Let's begin with a phenylalanine. It sits on a helix of our target, the core-binding (CB) domain-containing protein from Enterobacterales, with glutamates a turn away and a leucine-bearing loop just beyond. All the structures and binding effects we'll discuss come from computation, with no experiment behind them.

Here is the target: MTFEQLLEEYFFARLLRPDTQSCYCTAVNQFTHWRNVLPAEVTPHMVLEWRHYLLNVRCIKPVSWNHYMRHMRALYNFAIEQGLLEQFINPFQKTSLWESRKKKKTLTRE

And here is the starting minibinder, 65 residues long: SEEEAERRARRMMRRYRKEFLPYVAEYGVEGVARNQYRFFLRYGPRQFELFLEFLREVARELRRQ

The two are predicted to dock like this:
């Protein structure tokens, strides 16, 4: 499943205004232009790398980063809820990013 | 192909039918159709006609409840 297919499913299943649809497309395009991967291949670590790239290389405002994150999170919540992706963890959830960091720090116990 | 597009549209209607029950209940067939018209611009008038028929089926189900 590609990001384009995922967006098509989401836009069909939700009554979204055109401006809102454009925000989802922009967020996905920002991610895929940075890294050309399938939705199922995105990891919490990759999202942290994306944050670094956008804030420190592209120097976007933090409010813009939060905007992209919110849209990507909602898209993945839909994808997981509907079984469009087999993963159970949303890589854009704040908890997922926190757990990823925690696992790296405590990996020696597991 | 037109056949592939129709199959995909029917699959999505079956998959997301439950999502459209509250939509039709709140906005009616016409309200939902007006909002989703932009989605079907890429497919064509045949797929949009199928979607209207689907929404009418949803409306009939709501009347039975």
């Amino acid at each position: 499943m590609t990001f384009e297919q995922l967006l098509e499913e989401y836009f069909f299943a939700r009554l979204l205004r055109p401006d809102t649809q454009s925000c989802y497309c922009t967020a996905v395009n920002q991610f895929t232009h940075w890294r050309n991967v399938l939705p199922a291949e995105v990891t919490p670590h990759m999202v942290l790398e994306w944050r670094h790239y956008l804030l420190n290389v592209r120097c976007i405002k933090p409010v813009s980063w939060n905007h992209y994150m919110r849209h990507m999170r909602a898209l993945y919540n839909f994808a997981i809820e509907q079984g469009l992706l087999e993963q159970f963890i949303n890589p854009f959830q704040k908890t997922s990013l926190w757990e990823s960091r925690k696992k790296k720090k405590t990996l020696t116990r597991e | 192909s037109e056949e592939e597009a129709e199959r995909r549209a029917r699959r999505m209607m079956r998959r997301y039918r439950k999502e459209f029950l509250p939509y039709v209940a709140e906005y009616g067939v016409e309200g939902v159709a007006r909002n989703q018209y932009r989605f079907f611009l890429r497919y064509g008038p045949r797929q949009f006609e199928l979607f209207l028929e689907f929404l009418r089926e949803v409306a009939r189900e709501l009347r039975r409840q």

That phenylalanine is the target's Phe12, and all three binder helices reach it. We compare each mutant with the parent, the best design so far.

## Mutant 1: Y16L and Y23H

We make Y16L and Y23H in the binder's first helix, and predicted affinity decreases sharply. The parent's Tyr16 hydrogen-bonds to target Glu9 and rests against Phe12, Ala13, Phe78 and Gln82. Its Tyr23 bonds to the Ala13 backbone and touches Leu15. Both replacements shorten the side chain, and the mutant has no reliable docking position, but either could be responsible.

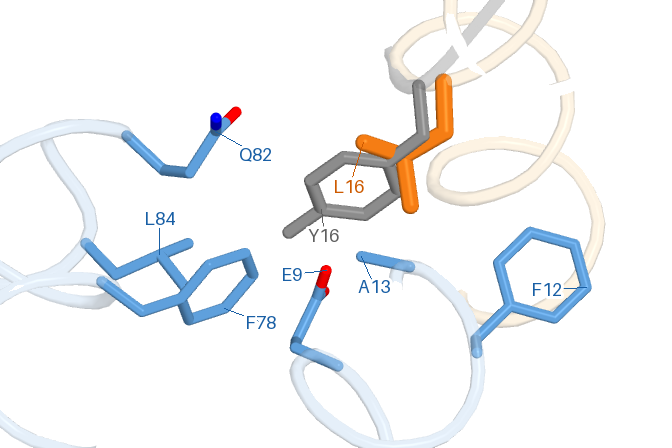
Y16L beside target Glu9, Phe12, Ala13, Phe78, Gln82 and Leu84, with the old side chain gray, the new one orange and the target blue. These views use one predicted model apiece and draw its polar contacts as dashes; some don't hold up in repeat predictions, and the text doesn't count them.

## Mutant 2: R11K

R11K gives weaker predicted binding. Arg11, on the first helix, forms a salt bridge with target Glu9, while lysine holds no lasting contact. The charge is unchanged, so arginine's reach and broad guanidinium group probably matter.

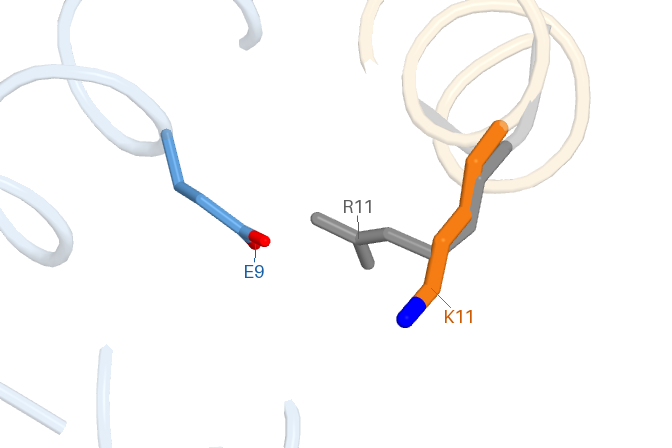
R11K with target Glu9.

## Mutant 3: N35F and Q36A

With N35F and Q36A in the second helix, we expect a much weaker binder. Both original residues lie against target Leu15, and Gln36 hydrogen-bonds to the backbone of Phe11 and Phe12. Alanine cannot supply those bonds and phenylalanine may crowd the loop, but with no dependable pose we can't separate the effects.

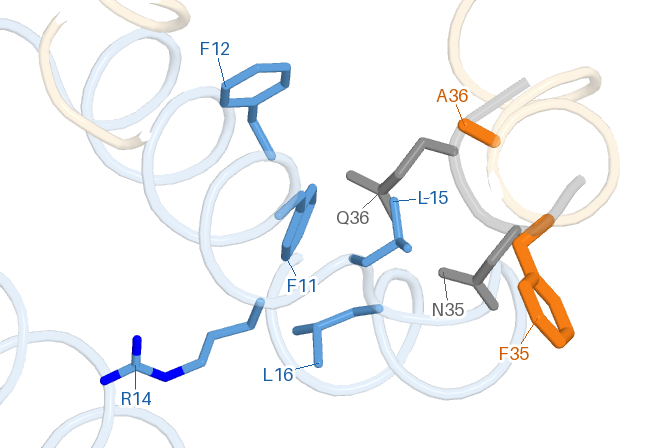
Q36A and N35F near target Phe11, Phe12, Arg14, Leu15 and Leu16.

## Mutant 4: N35D

N35D alone brings a large decrease in predicted affinity. Asn35 leans on target Leu15, whereas aspartate only grazes Pro18. Binder Tyr23 and Gln36 lose backbone bonds to Ala13 and Phe11, and Tyr27 leaves Leu15. New contacts, from binder Arg8 to Gln5 and Phe20 to Leu15, don't compensate. A negative charge seems to unsettle the grip on this hydrophobic loop.

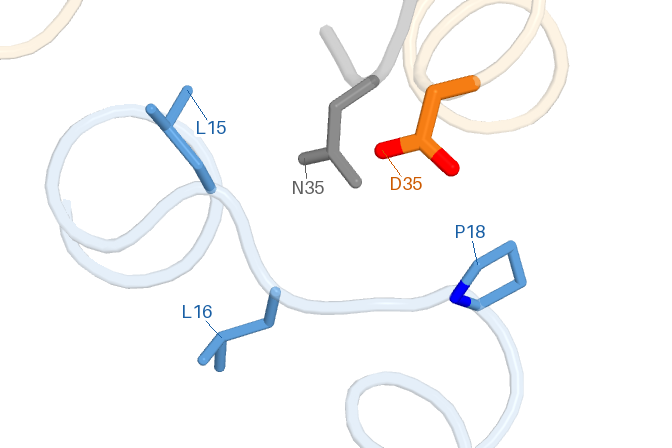
N35D with target Leu15, Leu16 and Pro18.

## Mutant 5: R11P and F39M

Predicted binding is far weaker with R11P and F39M, and no convincing complex emerges. Proline removes the salt bridge to target Glu9 and may distort the first helix. Methionine displaces a second-helix ring that lay against target Glu8 and Phe12. Both could contribute.

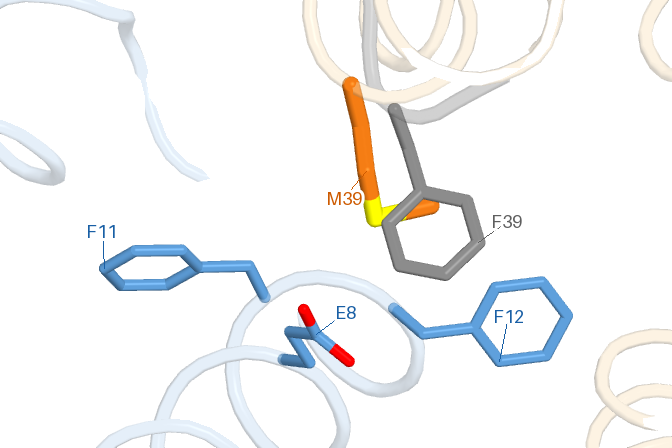
F39M with target Glu8, Phe11 and Phe12.

## Mutant 6: F20L and R38Y

The mutant carrying F20L and R38Y is expected to be a weaker binder. On the first helix, Leu20 still meets target Phe12, but on the second, Tyr38 loses arginine's contact with Pro18. Binder Tyr23 gives up its bond to Ala13 and gains contact with Arg14, while binder Glu19 comes close to target Glu81, a potentially repulsive pairing.

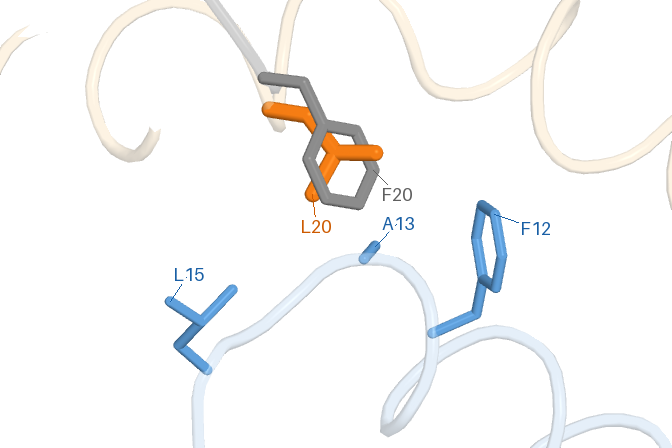
F20L with target Phe12, Ala13 and Leu15.

## Mutant 7: R11Y and F20R

Combine R11Y with F20R, and predicted affinity falls steeply, leaving the pose uncertain. Tyrosine cannot reproduce the salt bridge to target Glu9, and arginine puts a charge where a ring met target Phe12. Either is a plausible cause.

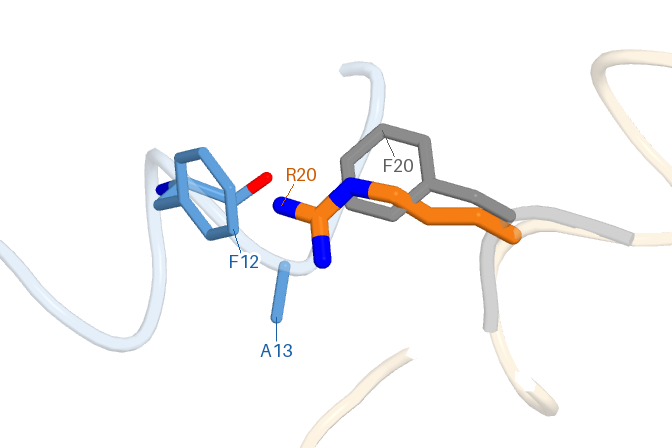
F20R near target Phe12 and Ala13, with the mutant overlaid on the parent's pose.

## Mutant 8: E19M and V32K

E19M with V32K makes predicted binding much weaker. Glu19, on the first helix, has a salt bridge to target Arg14 and a hydrogen bond to Gln82. Val32, on the second, just brushes Leu15. The mutant can't be placed reliably, so we don't know whether the lost polar contacts or the added lysine matter more.

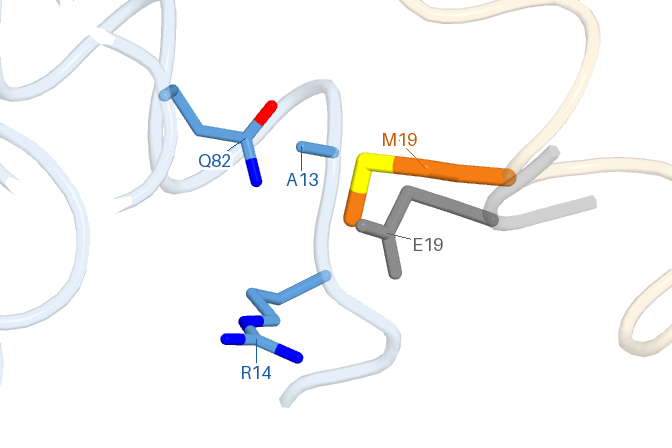
E19M with target Ala13, Arg14 and Gln82.

## Mutant 9: R11L

For R11L, predicted affinity decreases. Leucine has no persistent contact with the target. Binder Arg15 takes over the salt bridge to Glu9 but abandons its hydrogen bond to the Gln82 backbone. Apparently a neighbor can stand in for Arg11 only at a cost.

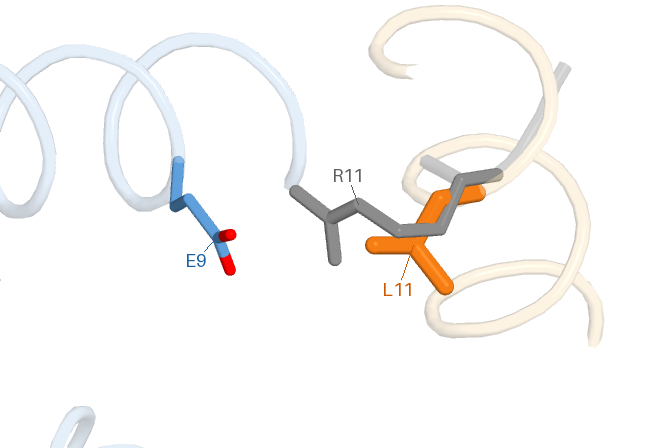
R11L with target Glu9.

## Mutant 10: R15D and Y43F

R15D plus Y43F is expected to be a far weaker binder, with no trustworthy pose. Aspartate removes the bond to the target's Gln82 backbone and brings negative charge toward an acidic surface. On the second helix, Phe43 lacks the hydroxyl that bonded to target Glu8. Neither loss is tested alone.

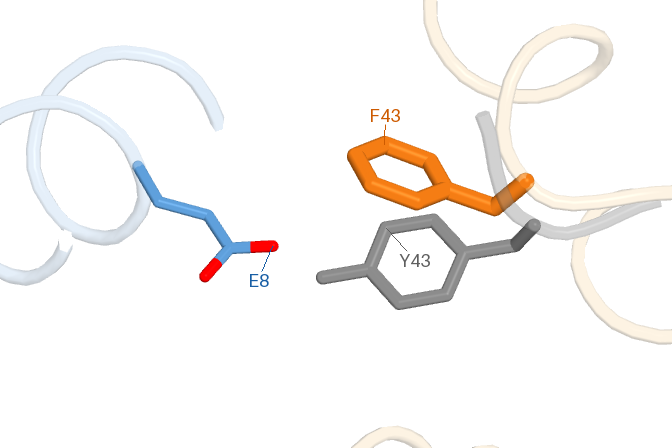
Y43F near target Glu8, with the mutant overlaid on the parent's pose.

## Mutant 11: R7E and F39E

Predicted binding weakens with R7E and F39E. Position 7, on the first helix, makes no regular target contact before or after. Glu39 touches target Phe11 instead of Glu8 and Phe12, and binder Tyr23 picks up Arg14. The missing ring may matter, as may the extra negative charge.

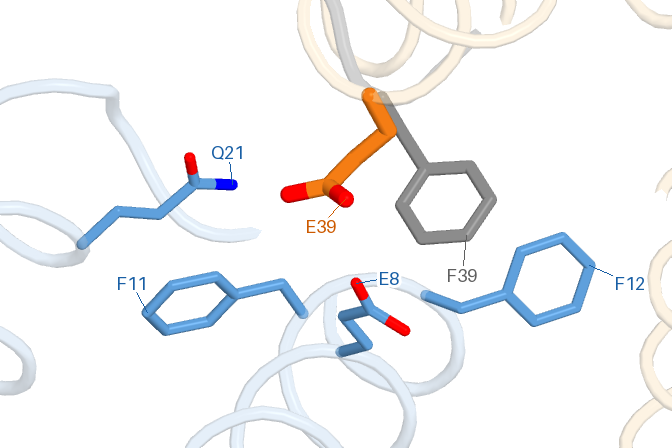
F39E with target Glu8, Phe11, Phe12 and Gln21.

## Mutant 12: F39T

F39T on its own also decreases predicted affinity. Threonine only skims target Phe11 and Gln21, losing the contacts with Glu8 and Phe12. This isolates position 39 and suggests that a broad aromatic face fits best here.

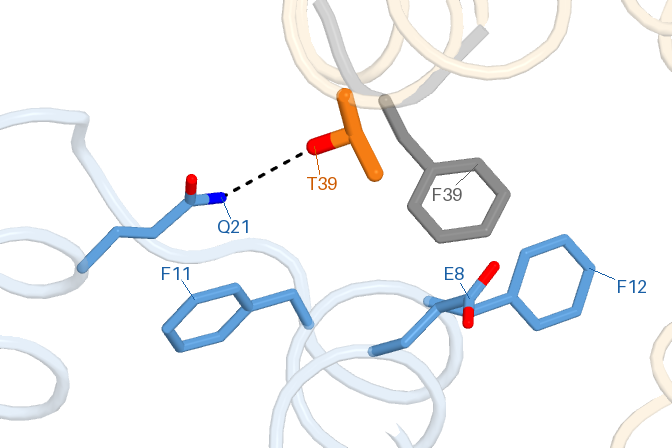
F39T with target Glu8, Phe11, Phe12 and Gln21.

## Mutant 13: F20W and F40E

With F20W and F40E, predicted binding is much weaker and the binder finds no clear position. The original rings, from the first and second helices, both press against target Phe12. Tryptophan may be too bulky, or glutamate too costly to bury.

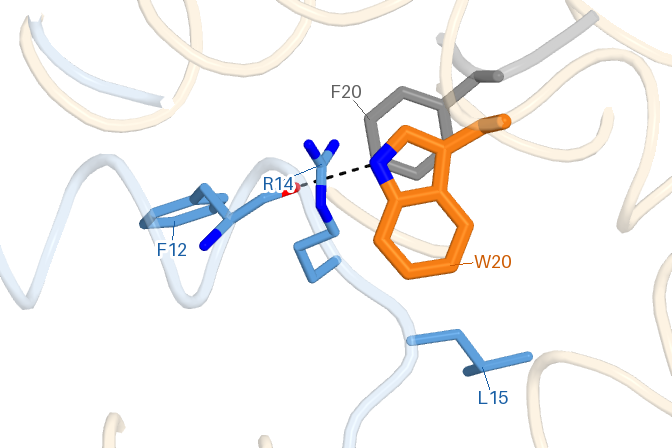
F20W with target Phe12, Arg14 and Leu15.

## Mutant 14: M12D

The single replacement M12D sharply decreases predicted affinity, and docking becomes unreliable. From the first helix, binder Met12 lies across target Glu8, Glu9 and Phe12. Aspartate probably both removes hydrophobic cover from the ring and repels the glutamates.

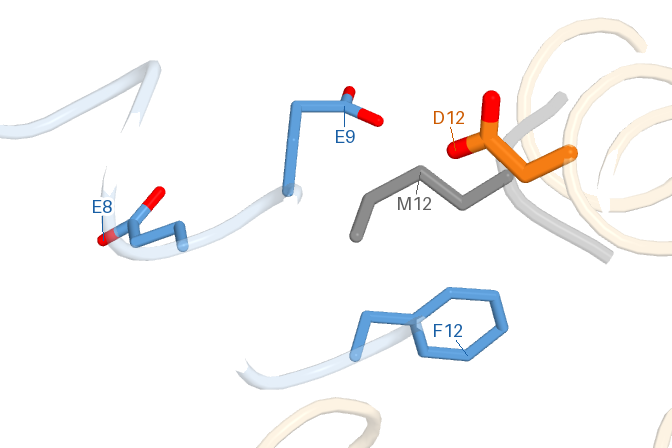
M12D with target Glu8, Glu9 and Phe12.

## Mutant 5-position: A5L

A5L is expected to be a stronger binder, and it becomes the parent. Neither alanine nor leucine keeps in touch with the target from this spot early in the first helix, so the contacts don't explain the gain.

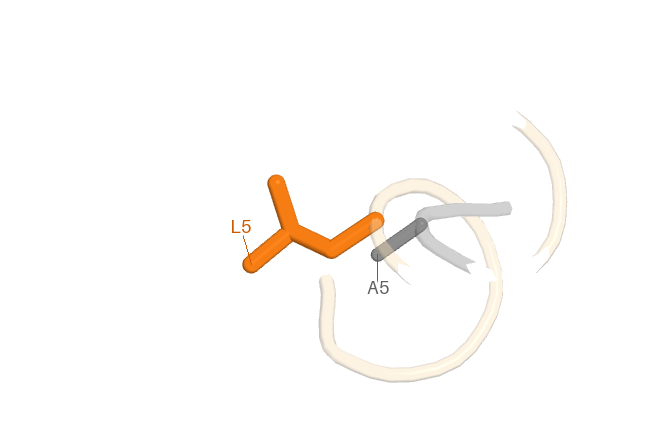
A5L, with no target residue near enough to draw.

## Mutant 16: E19L and Q36K

Add E19L and Q36K, and predicted affinity increases, so both join Leu5 in the new parent. Leu19 gives up the polar links to target Arg14 and Gln82, only lightly touching Ala13 and Gln82. Lys36 keeps the backbone bonds to Phe11 and Phe12, adds one to Arg14, and rests against Phe12 instead of Leu15. Binder Asn35 gains a bond to the Leu16 backbone, while Arg38 leaves Pro18.

Lysine's positive tip may suit the backbone carbonyls where the target helix ends, though we can't credit either replacement alone. We do learn that Glu19 is dispensable in this setting.

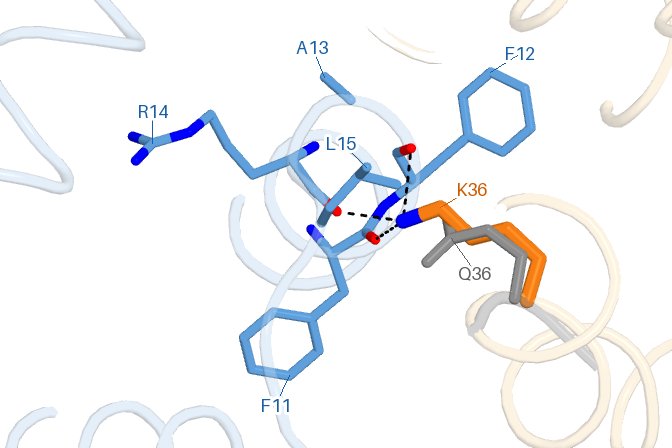
Q36K with target Phe11, Phe12, Ala13, Arg14 and Leu15.

## Mutant 17: M13R

M13R leaves predicted binding essentially unchanged, and we keep the parent. Its Met13, on the first helix, sits against target Phe12, while arginine makes only glancing contact. That interaction appears to contribute little.

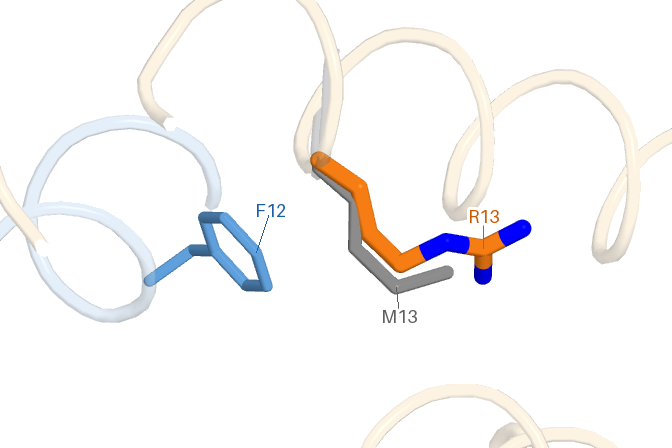
M13R with target Phe12.

## Mutant 18: Y16R

Y16R gives far weaker predicted binding and no credible pose. Arginine could in principle pair with target Glu9, but it lacks the ring that Tyr16 sets against Phe12, Ala13 and Phe78. As with the earlier leucine mutant, losing tyrosine's combination of ring and hydroxyl may be the problem.

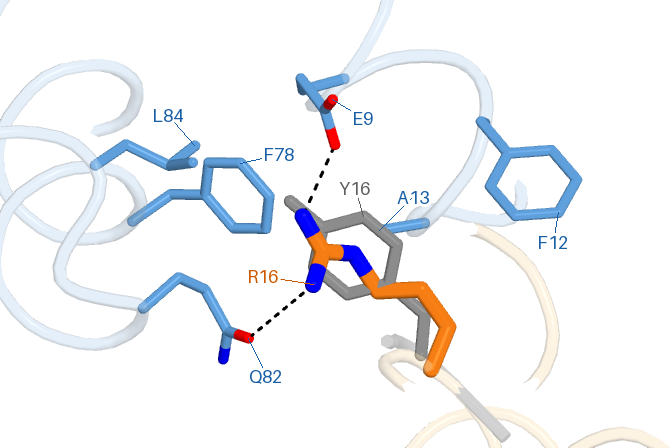
Y16R with target Glu9, Phe12, Ala13, Phe78, Gln82 and Leu84.

## What this target wants

The best design carries A5L, E19L and Q36K. Its interface is modelled with confidence, and its predicted binding is much stronger than at the start.

Its sequence is: SEEELERRARRMMRRYRKLFLPYVAEYGVEGVARNKYRFFLRYGPRQFELFLEFLREVARELRRQ

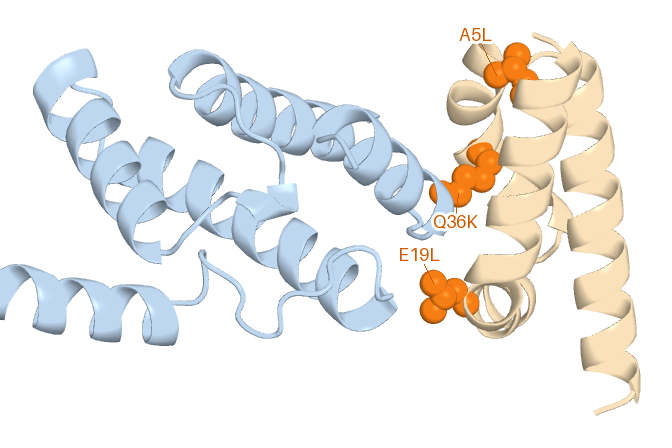
The final complex, with the target pale blue, the binder pale orange and the side chains that differ from the start as orange spheres.

The predictions favor a hydrophobic collar around target Phe12, built from binder Met12, Tyr16, Phe20, Phe39, Phe40 and Phe51. Single replacements support methionine at 12, tyrosine at 16 and phenylalanine at 39, while neighboring position 13 tolerates arginine.

Around that collar, they favor partners for the target's glutamates: binder Arg8 and Tyr43 for Glu8, and Arg11 and Tyr16 for Glu9. Position 11 prefers arginine even over lysine. They also favor hydrogen bonds to the target backbone from binder Arg15, Tyr23, Asn35 and Lys36, with Tyr23, Tyr27 and Asn35 covering target Leu15. Leucine is favored at binder position 5, and at 19 in combination with Lys36.

What they advise against is aspartate at binder position 12 or 35, a small polar side chain at 39, and giving up Arg11 or Tyr16.